The target is a fungal hemerythrin-like domain-containing protein.

Target sequence: MEQEGVPKCDETSKAAAPEKEEQDVPKMSAQEFRVYNRMAEHMDYFHENFRQSWNLLYDACKSNKRPQGMSIRSFLSVGEQFAHHLTIHHTIEEEHIFPVLARKMPAFKAELELLTQHKQIHKGLDKFELYLKQCRSGEKELRLEELKGVMETFGTVLWQHLDDEVKQLRAENMRKYWSVDEMRRMPM

Starting minibinder sequence: GMERIERILKRLLRFLAKNADLFRRVFRFVIRLIDDVDDDDDDDSEEEREENRERLLQALSFFFNEISFLIGFKIRQIIEEFEEDE

Predicted complex (target, then binder):
Amino acid sequence: MEQEGVPKCDETSKAAAPEKEEQDVPKMSAQEFRVYNRMAEHMDYFHENFRQSWNLLYDACKSNKRPQGMSIRSFLSVGEQFAHHLTIHHTIEEEHIFPVLARKMPAFKAELELLTQHKQIHKGLDKFELYLKQCRSGEKELRLEELKGVMETFGTVLWQHLDDEVKQLRAENMRKYWSVDEMRRMPM
Amino acid sequence: GMERIERILKRLLRFLAKNADLFRRVFRFVIRLIDDVDDDDDDDSEEEREENRERLLQALSFFFNEISFLIGFKIRQIIEEFEEDE
Repeated sequence: MEQEGVPKCDETSKAAAPEKEEQDVPKMSAQEFRVYNRMAEHMDYFHENFRQSWNLLYDACKSNKRPQGMSIRSFLSVGEQFAHHLTIHHTIEEEHIFPVLARKMPAFKAELELLTQHKQIHKGLDKFELYLKQCRSGEKELRLEELKGVMETFGTVLWQHLDDEVKQLRAENMRKYWSVDEMRRMPM
Repeated sequence: GMERIERILKRLLRFLAKNADLFRRVFRFVIRLIDDVDDDDDDDSEEEREENRERLLQALSFFFNEISFLIGFKIRQIIEEFEEDE
């Protein structure tokens, strides 16, 4: 699904290069693939929920119209749920998941791209939460064009991050860093 | 035997205590979601009330799945660490 207003290919980035010439390592068995891909599939489950919430909110902003039958209170609740869940998800990753992966995988180290994306996302997410809080208290009237502007402060980085993390966790990449036995013993 | 199980349980309980703020944050948010549904029931159409209940159930399931993932992740880590120490 292509999302208007947030740059994203409507196809996977796998439309890129053809099959590699060196044919790299021997292909994984189906059982090995499931072991190596387990983390990516798990994270993509959570990430798809974030995409769905983002689309609901952002589509309303683009059309300047709340979803049919949804009250302002319910709409604000969707936004608040999205922000709280994303914060919890990233807190779990930063404190418990990424440190394990960072033992061997540079992409998960504290000063590199994935954690920088978290920081950038949360700067915008803080403004997003504040705006919703002001709307809920009546300090501000909800104006979807204003909300759109706030969402756009972090939307591009969020969508890029949701893809970048899962790309690092895919079986083809995990195999570069972990043996099958290590993956089976990894907390996952 | 029992000494090993006790140490595993201690490690798990310490992990839960160390992350009490995370669990408290989740619980406070869930309570707020429940309160929002109750308020909507007073003012809203039957269709809106049903949709709000569905969203509440989805939110509860989603937070439960996230917490279960973390706890399962930690339990496995603890067990693997004891097996390596053998």

All structures and outcomes described here are computed predictions, and none has been measured in the laboratory.

## Step 1: F63I

With F63I, in the binder's second helix, the design ranks higher. Phe63 lies against the target's His85 and Ile88, whereas isoleucine keeps only Ile88. The binder's Arg25 also settles against Ile88 as Leu22 draws away. A compact aliphatic side chain may fit this spot more easily than a ring. The edit is kept, and this design becomes the parent for the next step.

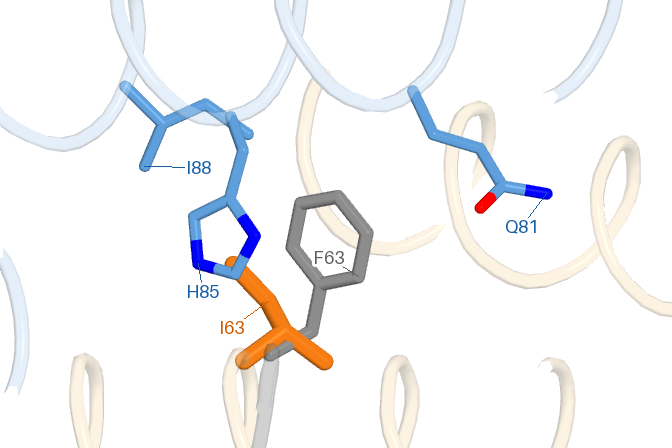
F63I near the target's Gln81, His85 and Ile88, with the old side chain in gray, the new one in orange and target residues in blue. These views use one predicted model apiece and draw its polar contacts as dashes; the text counts only contacts that most of the models share.

## Step 2: E66Q

E66Q, also in the second helix, leaves the ranking about where it was. Like glutamate, glutamine rests against the target's Phe46 and His89 and hydrogen-bonds to the histidine, now reaching its backbone too. Hydrogen bonding thus seems to matter more here than negative charge. The parent keeps Glu66.

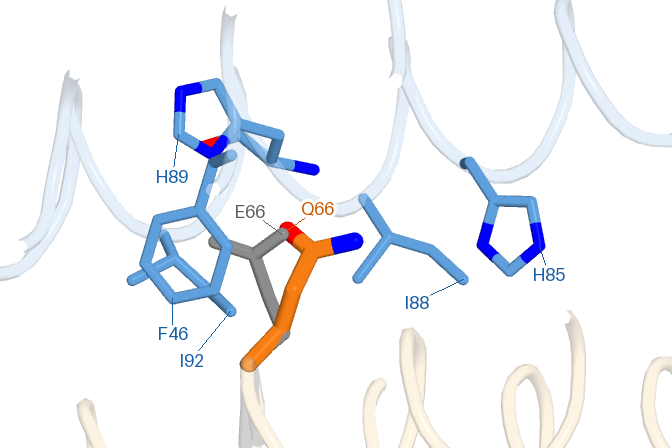
E66Q among the target's Phe46, His85, Ile88, His89 and Ile92.

## Step 3: R25K

The first-helix edit R25K comes out level with the parent. Arginine leans on the target's Ile88, while lysine keeps the positive charge but only grazes that residue. The contact apparently counts for little, and Arg25 stays.

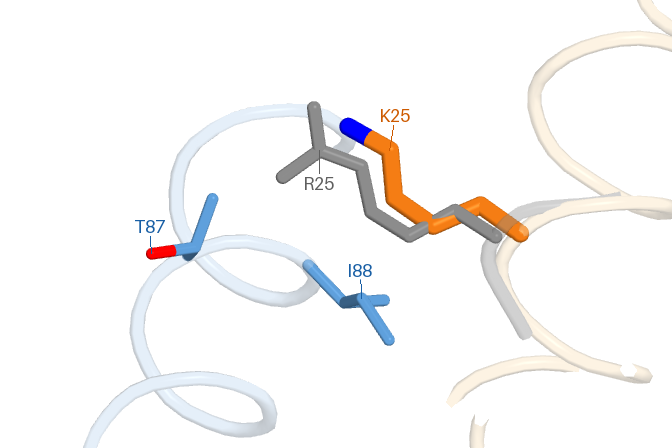
R25K beside the target's Thr87 and Ile88.

## Step 4: F62N

F62N, in the second helix, comes out ahead in the prediction. Phe62 spreads across the target's Tyr45, Phe46, Asn49 and His85. Asparagine gives up Tyr45 and Phe46, stays against the other two and forms a hydrogen bond with Asn49. Elsewhere, the binder's Arg25 bonds to the target's Thr91, and the binder's Glu48 meets the target's Met70. A small amide plausibly suits this partly polar patch better than a bulky ring. Asn62 is carried forward.

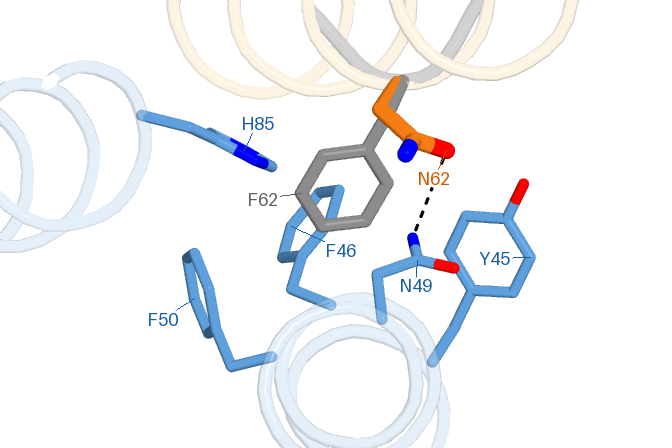
F62N facing the target's Tyr45, Phe46, Asn49, Phe50 and His85.

## Step 5: L22V

The design ranks lower with L22V in the first helix. Leucine brushes the target's Ile88, Thr91 and Ile92, and valine lies just as loosely by Thr91, Ile92 and Glu95. The bond from the binder's Arg25 to the target's Thr91 also disappears. These modest changes do not clearly explain the result, though valine's shorter reach and poorer fit to helices may contribute. Leu22 is retained.

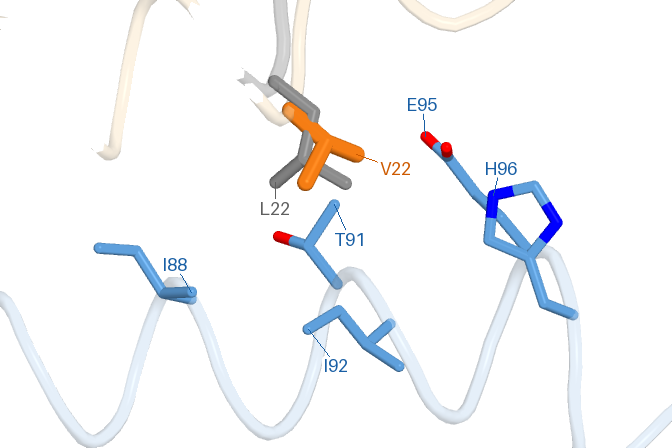
L22V near the target's Ile88, Thr91, Ile92, Glu95 and His96.

## Step 6: N65D

N65D, in the second helix, makes no clear difference. Asparagine touches the target's Tyr45 and hydrogen-bonds to it, whereas aspartate merely skims Phe46. The bond to Tyr45 therefore looks dispensable. The parent is unchanged.

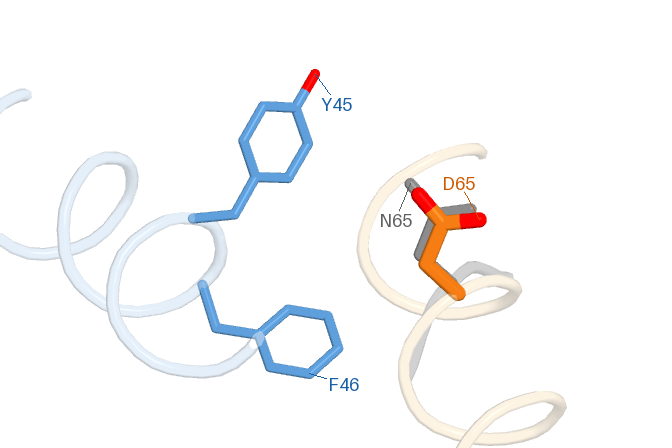
N65D beside the target's Tyr45 and Phe46.

## Step 7: R25N

With R25N, the design ranks alongside the parent. Arginine's contact with the target's Ile88 and hydrogen bond to Thr91 give way to a bond between asparagine and the target's His84. Together with the lysine result, this suggests that position 25 accepts polar side chains of differing length and charge. Arg25 remains.

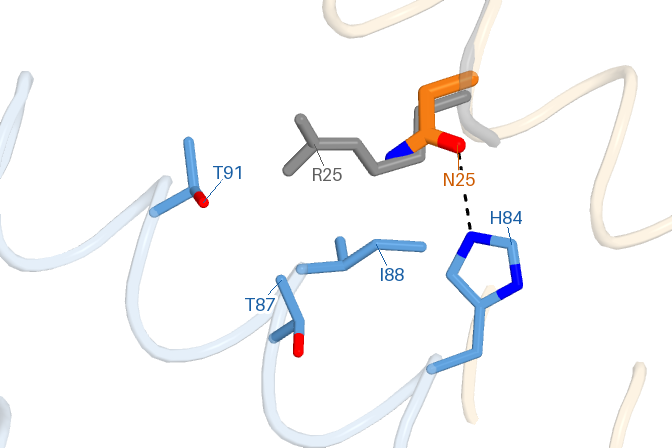
R25N near the target's His84, Thr87, Ile88 and Thr91.

## Step 8: R76G and Q77D

The pair R76G and Q77D, late in the second helix, finishes even with the parent. Arg76 touches the target's Pro187 and bonds to the backbone of Arg184, but it also sits near the like-charged Arg38. Glycine sheds all of this and only grazes the target's Arg185. Position 77 trades contact with Pro187 for a salt bridge to the target's Arg103. Gains and losses may cancel, but this step cannot separate them. Neither edit is adopted here.

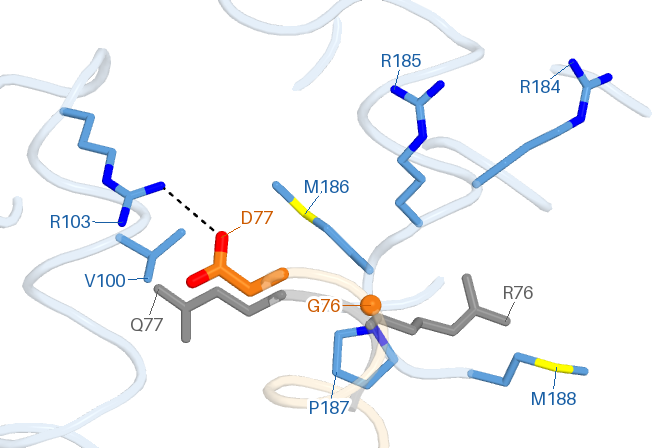
R76G and Q77D near the target's Val100, Arg103 and the stretch from Arg184 to Met188.

## Step 9: A59G

A59G, in the second helix, neither raises nor lowers the ranking appreciably. Alanine makes a glancing contact with the target's Gln81, and glycine has no lasting partner. The bond from the binder's Arg25 to the target's Thr91 is lost here too, so its loss alone is unlikely to explain the L22V result. Ala59 stays.

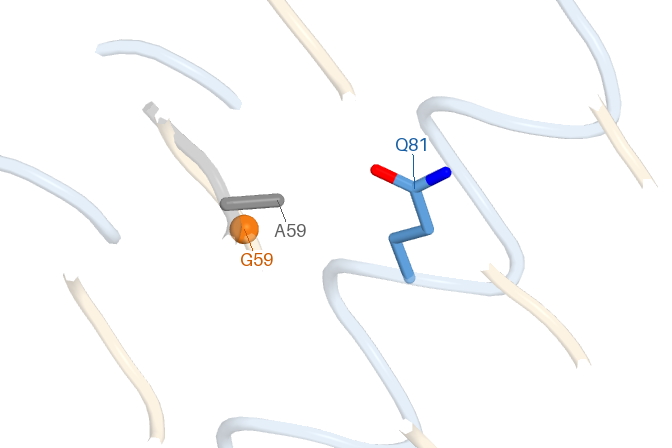
A59G beside the target's Gln81.

## Step 10: E66D and R76G

Together, E66D and R76G rank higher than the parent. Aspartate preserves glutamate's hydrogen bonds to the target's His85 and His89 and its contact with Phe46, though it no longer presses against His85. Gly76 again gives up arginine's contacts and removes a positive charge near the target's Arg38. A shorter, less flexible acid may hold the histidines at less cost, and relief of charge repulsion may help. Neither edit is tested alone, so the credit belongs to the pair, and both pass into the parent.

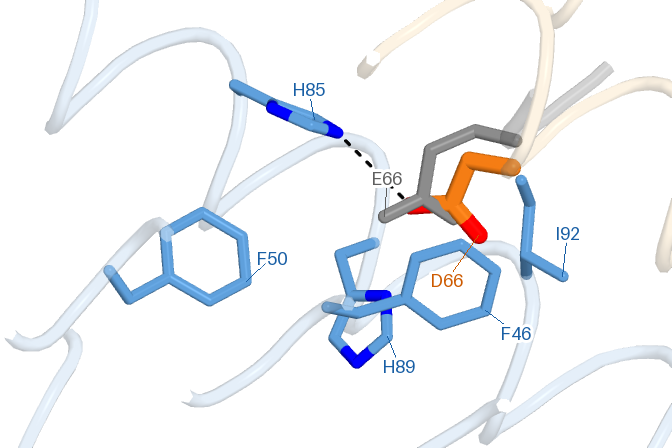
E66D among the target's Phe46, Phe50, His85, His89 and Ile92.

## Step 11: D85E

D85E, at the end of the second helix, leaves the ranking essentially unmoved. Neither acid has a persistent contact with the target, and the charge is conserved. The binder keeps Asp85.

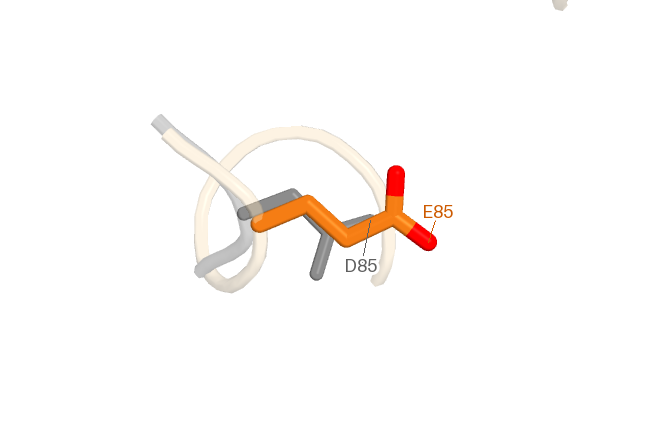
D85E, with no target residue close enough to be drawn.

## Step 12: R55N

R55N, in the second helix, comes out behind in the prediction. Arginine lightly touches the target's Met70, Ser74 and Val78, and asparagine reaches none of them reliably. The binder's Glu48 also loses its hydrogen bonds to the target's Ser71 and Ser74. The long arginine may matter mainly by steadying that neighboring polar network. Arg55 is retained.

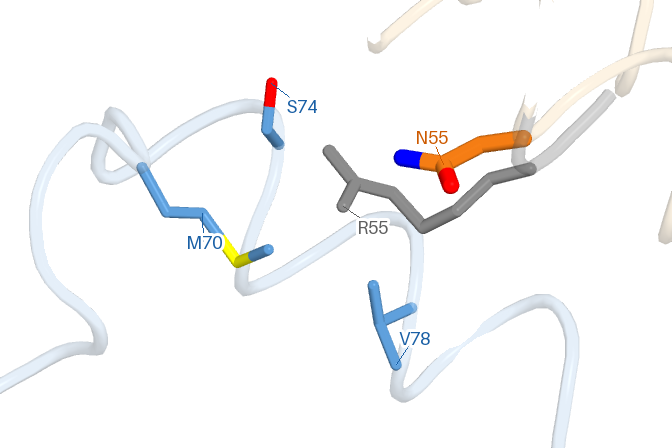
R55N near the target's Met70, Ser74 and Val78.

## Step 13: F27A and E81Q

Combining F27A in the first helix with E81Q in the second yields about the same ranking. Neither position engages the target consistently before or after, which probably explains why a ring and a charge can both be spared. The parent stays as it is.

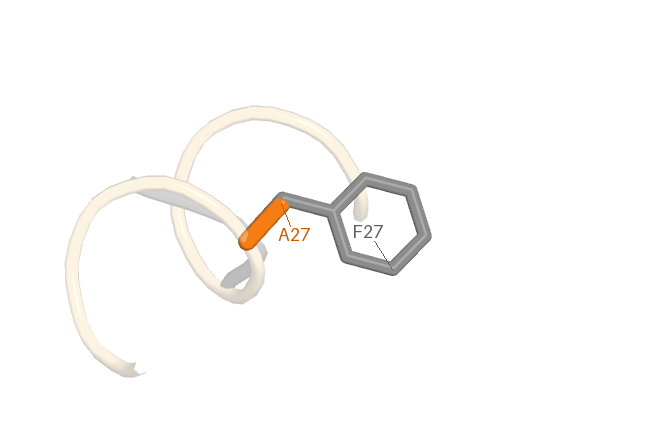
F27A, with no target residue near enough to show.

## Step 14: D43E

D43E, in the acidic loop between the binder's helices, comes out on a par with the parent. The side chain grows by a methylene group and keeps its charge, with no stable target partner in either form. The edit is not kept.

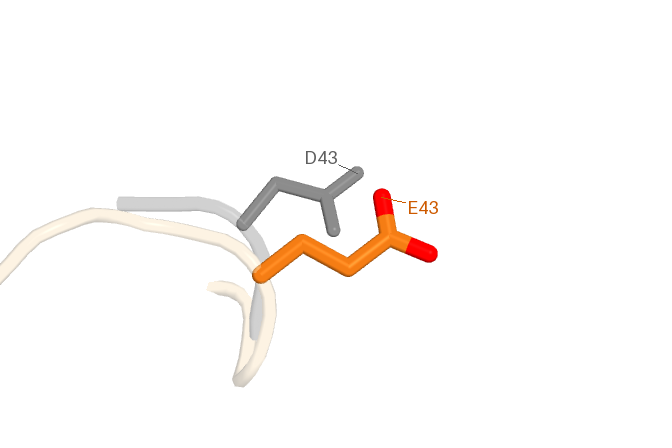
D43E, with no target residue within drawing range.

## Step 15: D43E and Q77D

When D43E is paired with Q77D, the design ranks lower. Position 43 still stands clear of the target. In this parent Gln77 rests on the target's Val100, and aspartate loses that contact without forming the Arg103 salt bridge seen in step 8. The binder's Glu83 also loses its salt bridge to the target's Arg185. Since D43E alone is neutral, Q77D is the likelier cause, at least in this parent. Both edits are dropped.

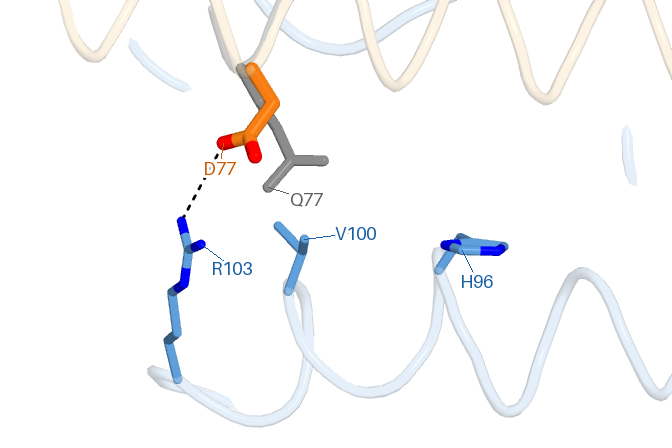
Q77D near the target's His96, Val100 and Arg103.

## Step 16: L33I and E48K

L33I in the first helix and E48K in the second together fall behind the parent. Leu33 lies against the target's Gln81, a contact that isoleucine does not hold. Glu48 hydrogen-bonds to the target's Ser71 and Ser74, whereas lysine, which cannot accept such bonds, shifts to the target's Gln68, Gly69 and Met70. The binder's Asp44 takes over the serine bonds, but its Leu22, Arg32 and Asp36 lose close contact with the target's Ile92, His84 and Ser77, respectively. The first helix may be seated less well, though either edit could be responsible. Neither is carried forward.

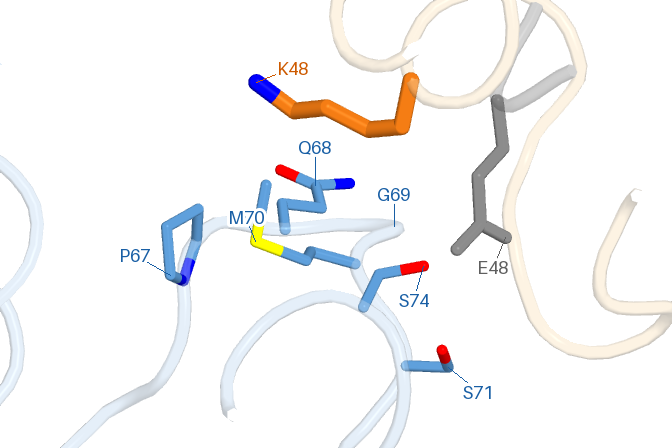
E48K beside the target's stretch from Pro67 to Ser71, and Ser74.

## Step 17: E80D

E80D, late in the second helix, produces no real change in rank. Glutamate lies against the target's Arg185, close to the like-charged Glu182. Aspartate avoids that neighbor and forms a salt bridge with Arg185. The pairing looks favorable, but exposed salt bridges often add little because water competes for both charges. Glu80 stays.

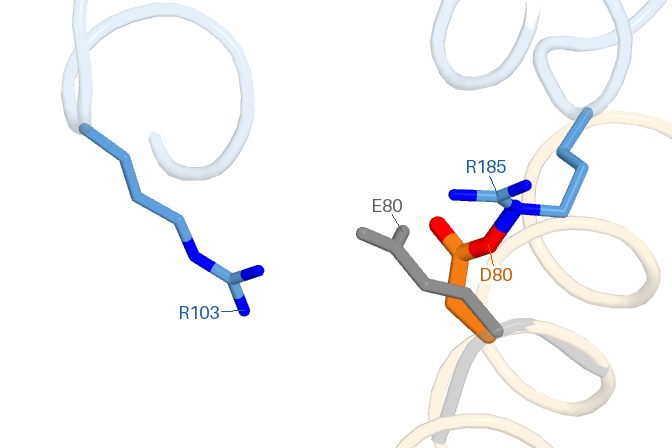
E80D near the target's Arg103 and Arg185.

## The resulting design

The best design overall comes from step 10 and carries F62N, F63I, E66D and R76G. It ranks far above the start, and its interface is predicted with confidence.

Final sequence: GMERIERILKRLLRFLAKNADLFRRVFRFVIRLIDDVDDDDDDDSEEEREENRERLLQALSNIFNDISFLIGFKIGQIIEEFEEDE

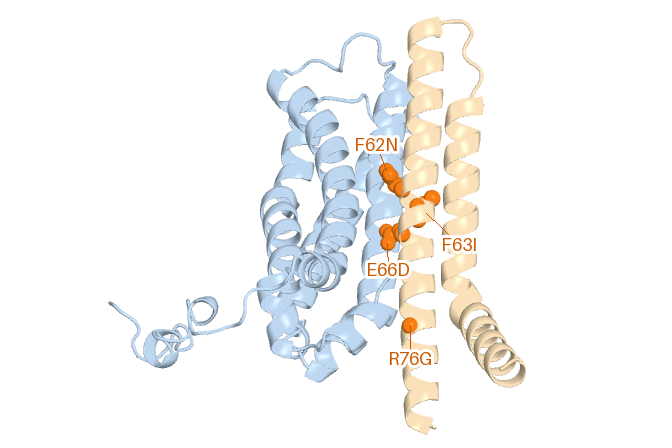
The whole final complex, with the target in pale blue, the binder in pale orange and the side chains that differ from the start as orange spheres.

## What this target wants

The predictions favor hydrophobic side chains along the target's nonpolar surface. The binder's Phe69 and Phe73 cover the target's Met39, Met43, Phe46, Ile97 and Val100. Its Leu22, Val26, Phe29, Ile63 and Leu70 gather around the target's Ile88 and Ile92. Of these positions, only 22 and 63 are varied, and they favor leucine over valine and isoleucine over phenylalanine, respectively.

Beside that surface, the predictions favor small hydrogen-bonding groups: Asn62 for the target's Asn49, and Asp66 for its His85 and His89, the latter supported only in combination with Gly76. At one end of the interface, the binder's Glu48 pairs with the target's Ser71 and Ser74, apparently helped by Arg55, while acidic loop residues meet the target's Arg73. At the other, the binder's Gln77 rests on the target's Val100, and its Glu83 pairs with the target's Arg185.

Binder positions 25, 27, 43, 59, 65, 80, 81 and 85 tolerate the substitutions tried. The predictions argue against bulky rings at 62 and 63, shortening Leu22 or Arg55, aspartate at 77 in the final design, and combining L33I with a charge reversal at 48.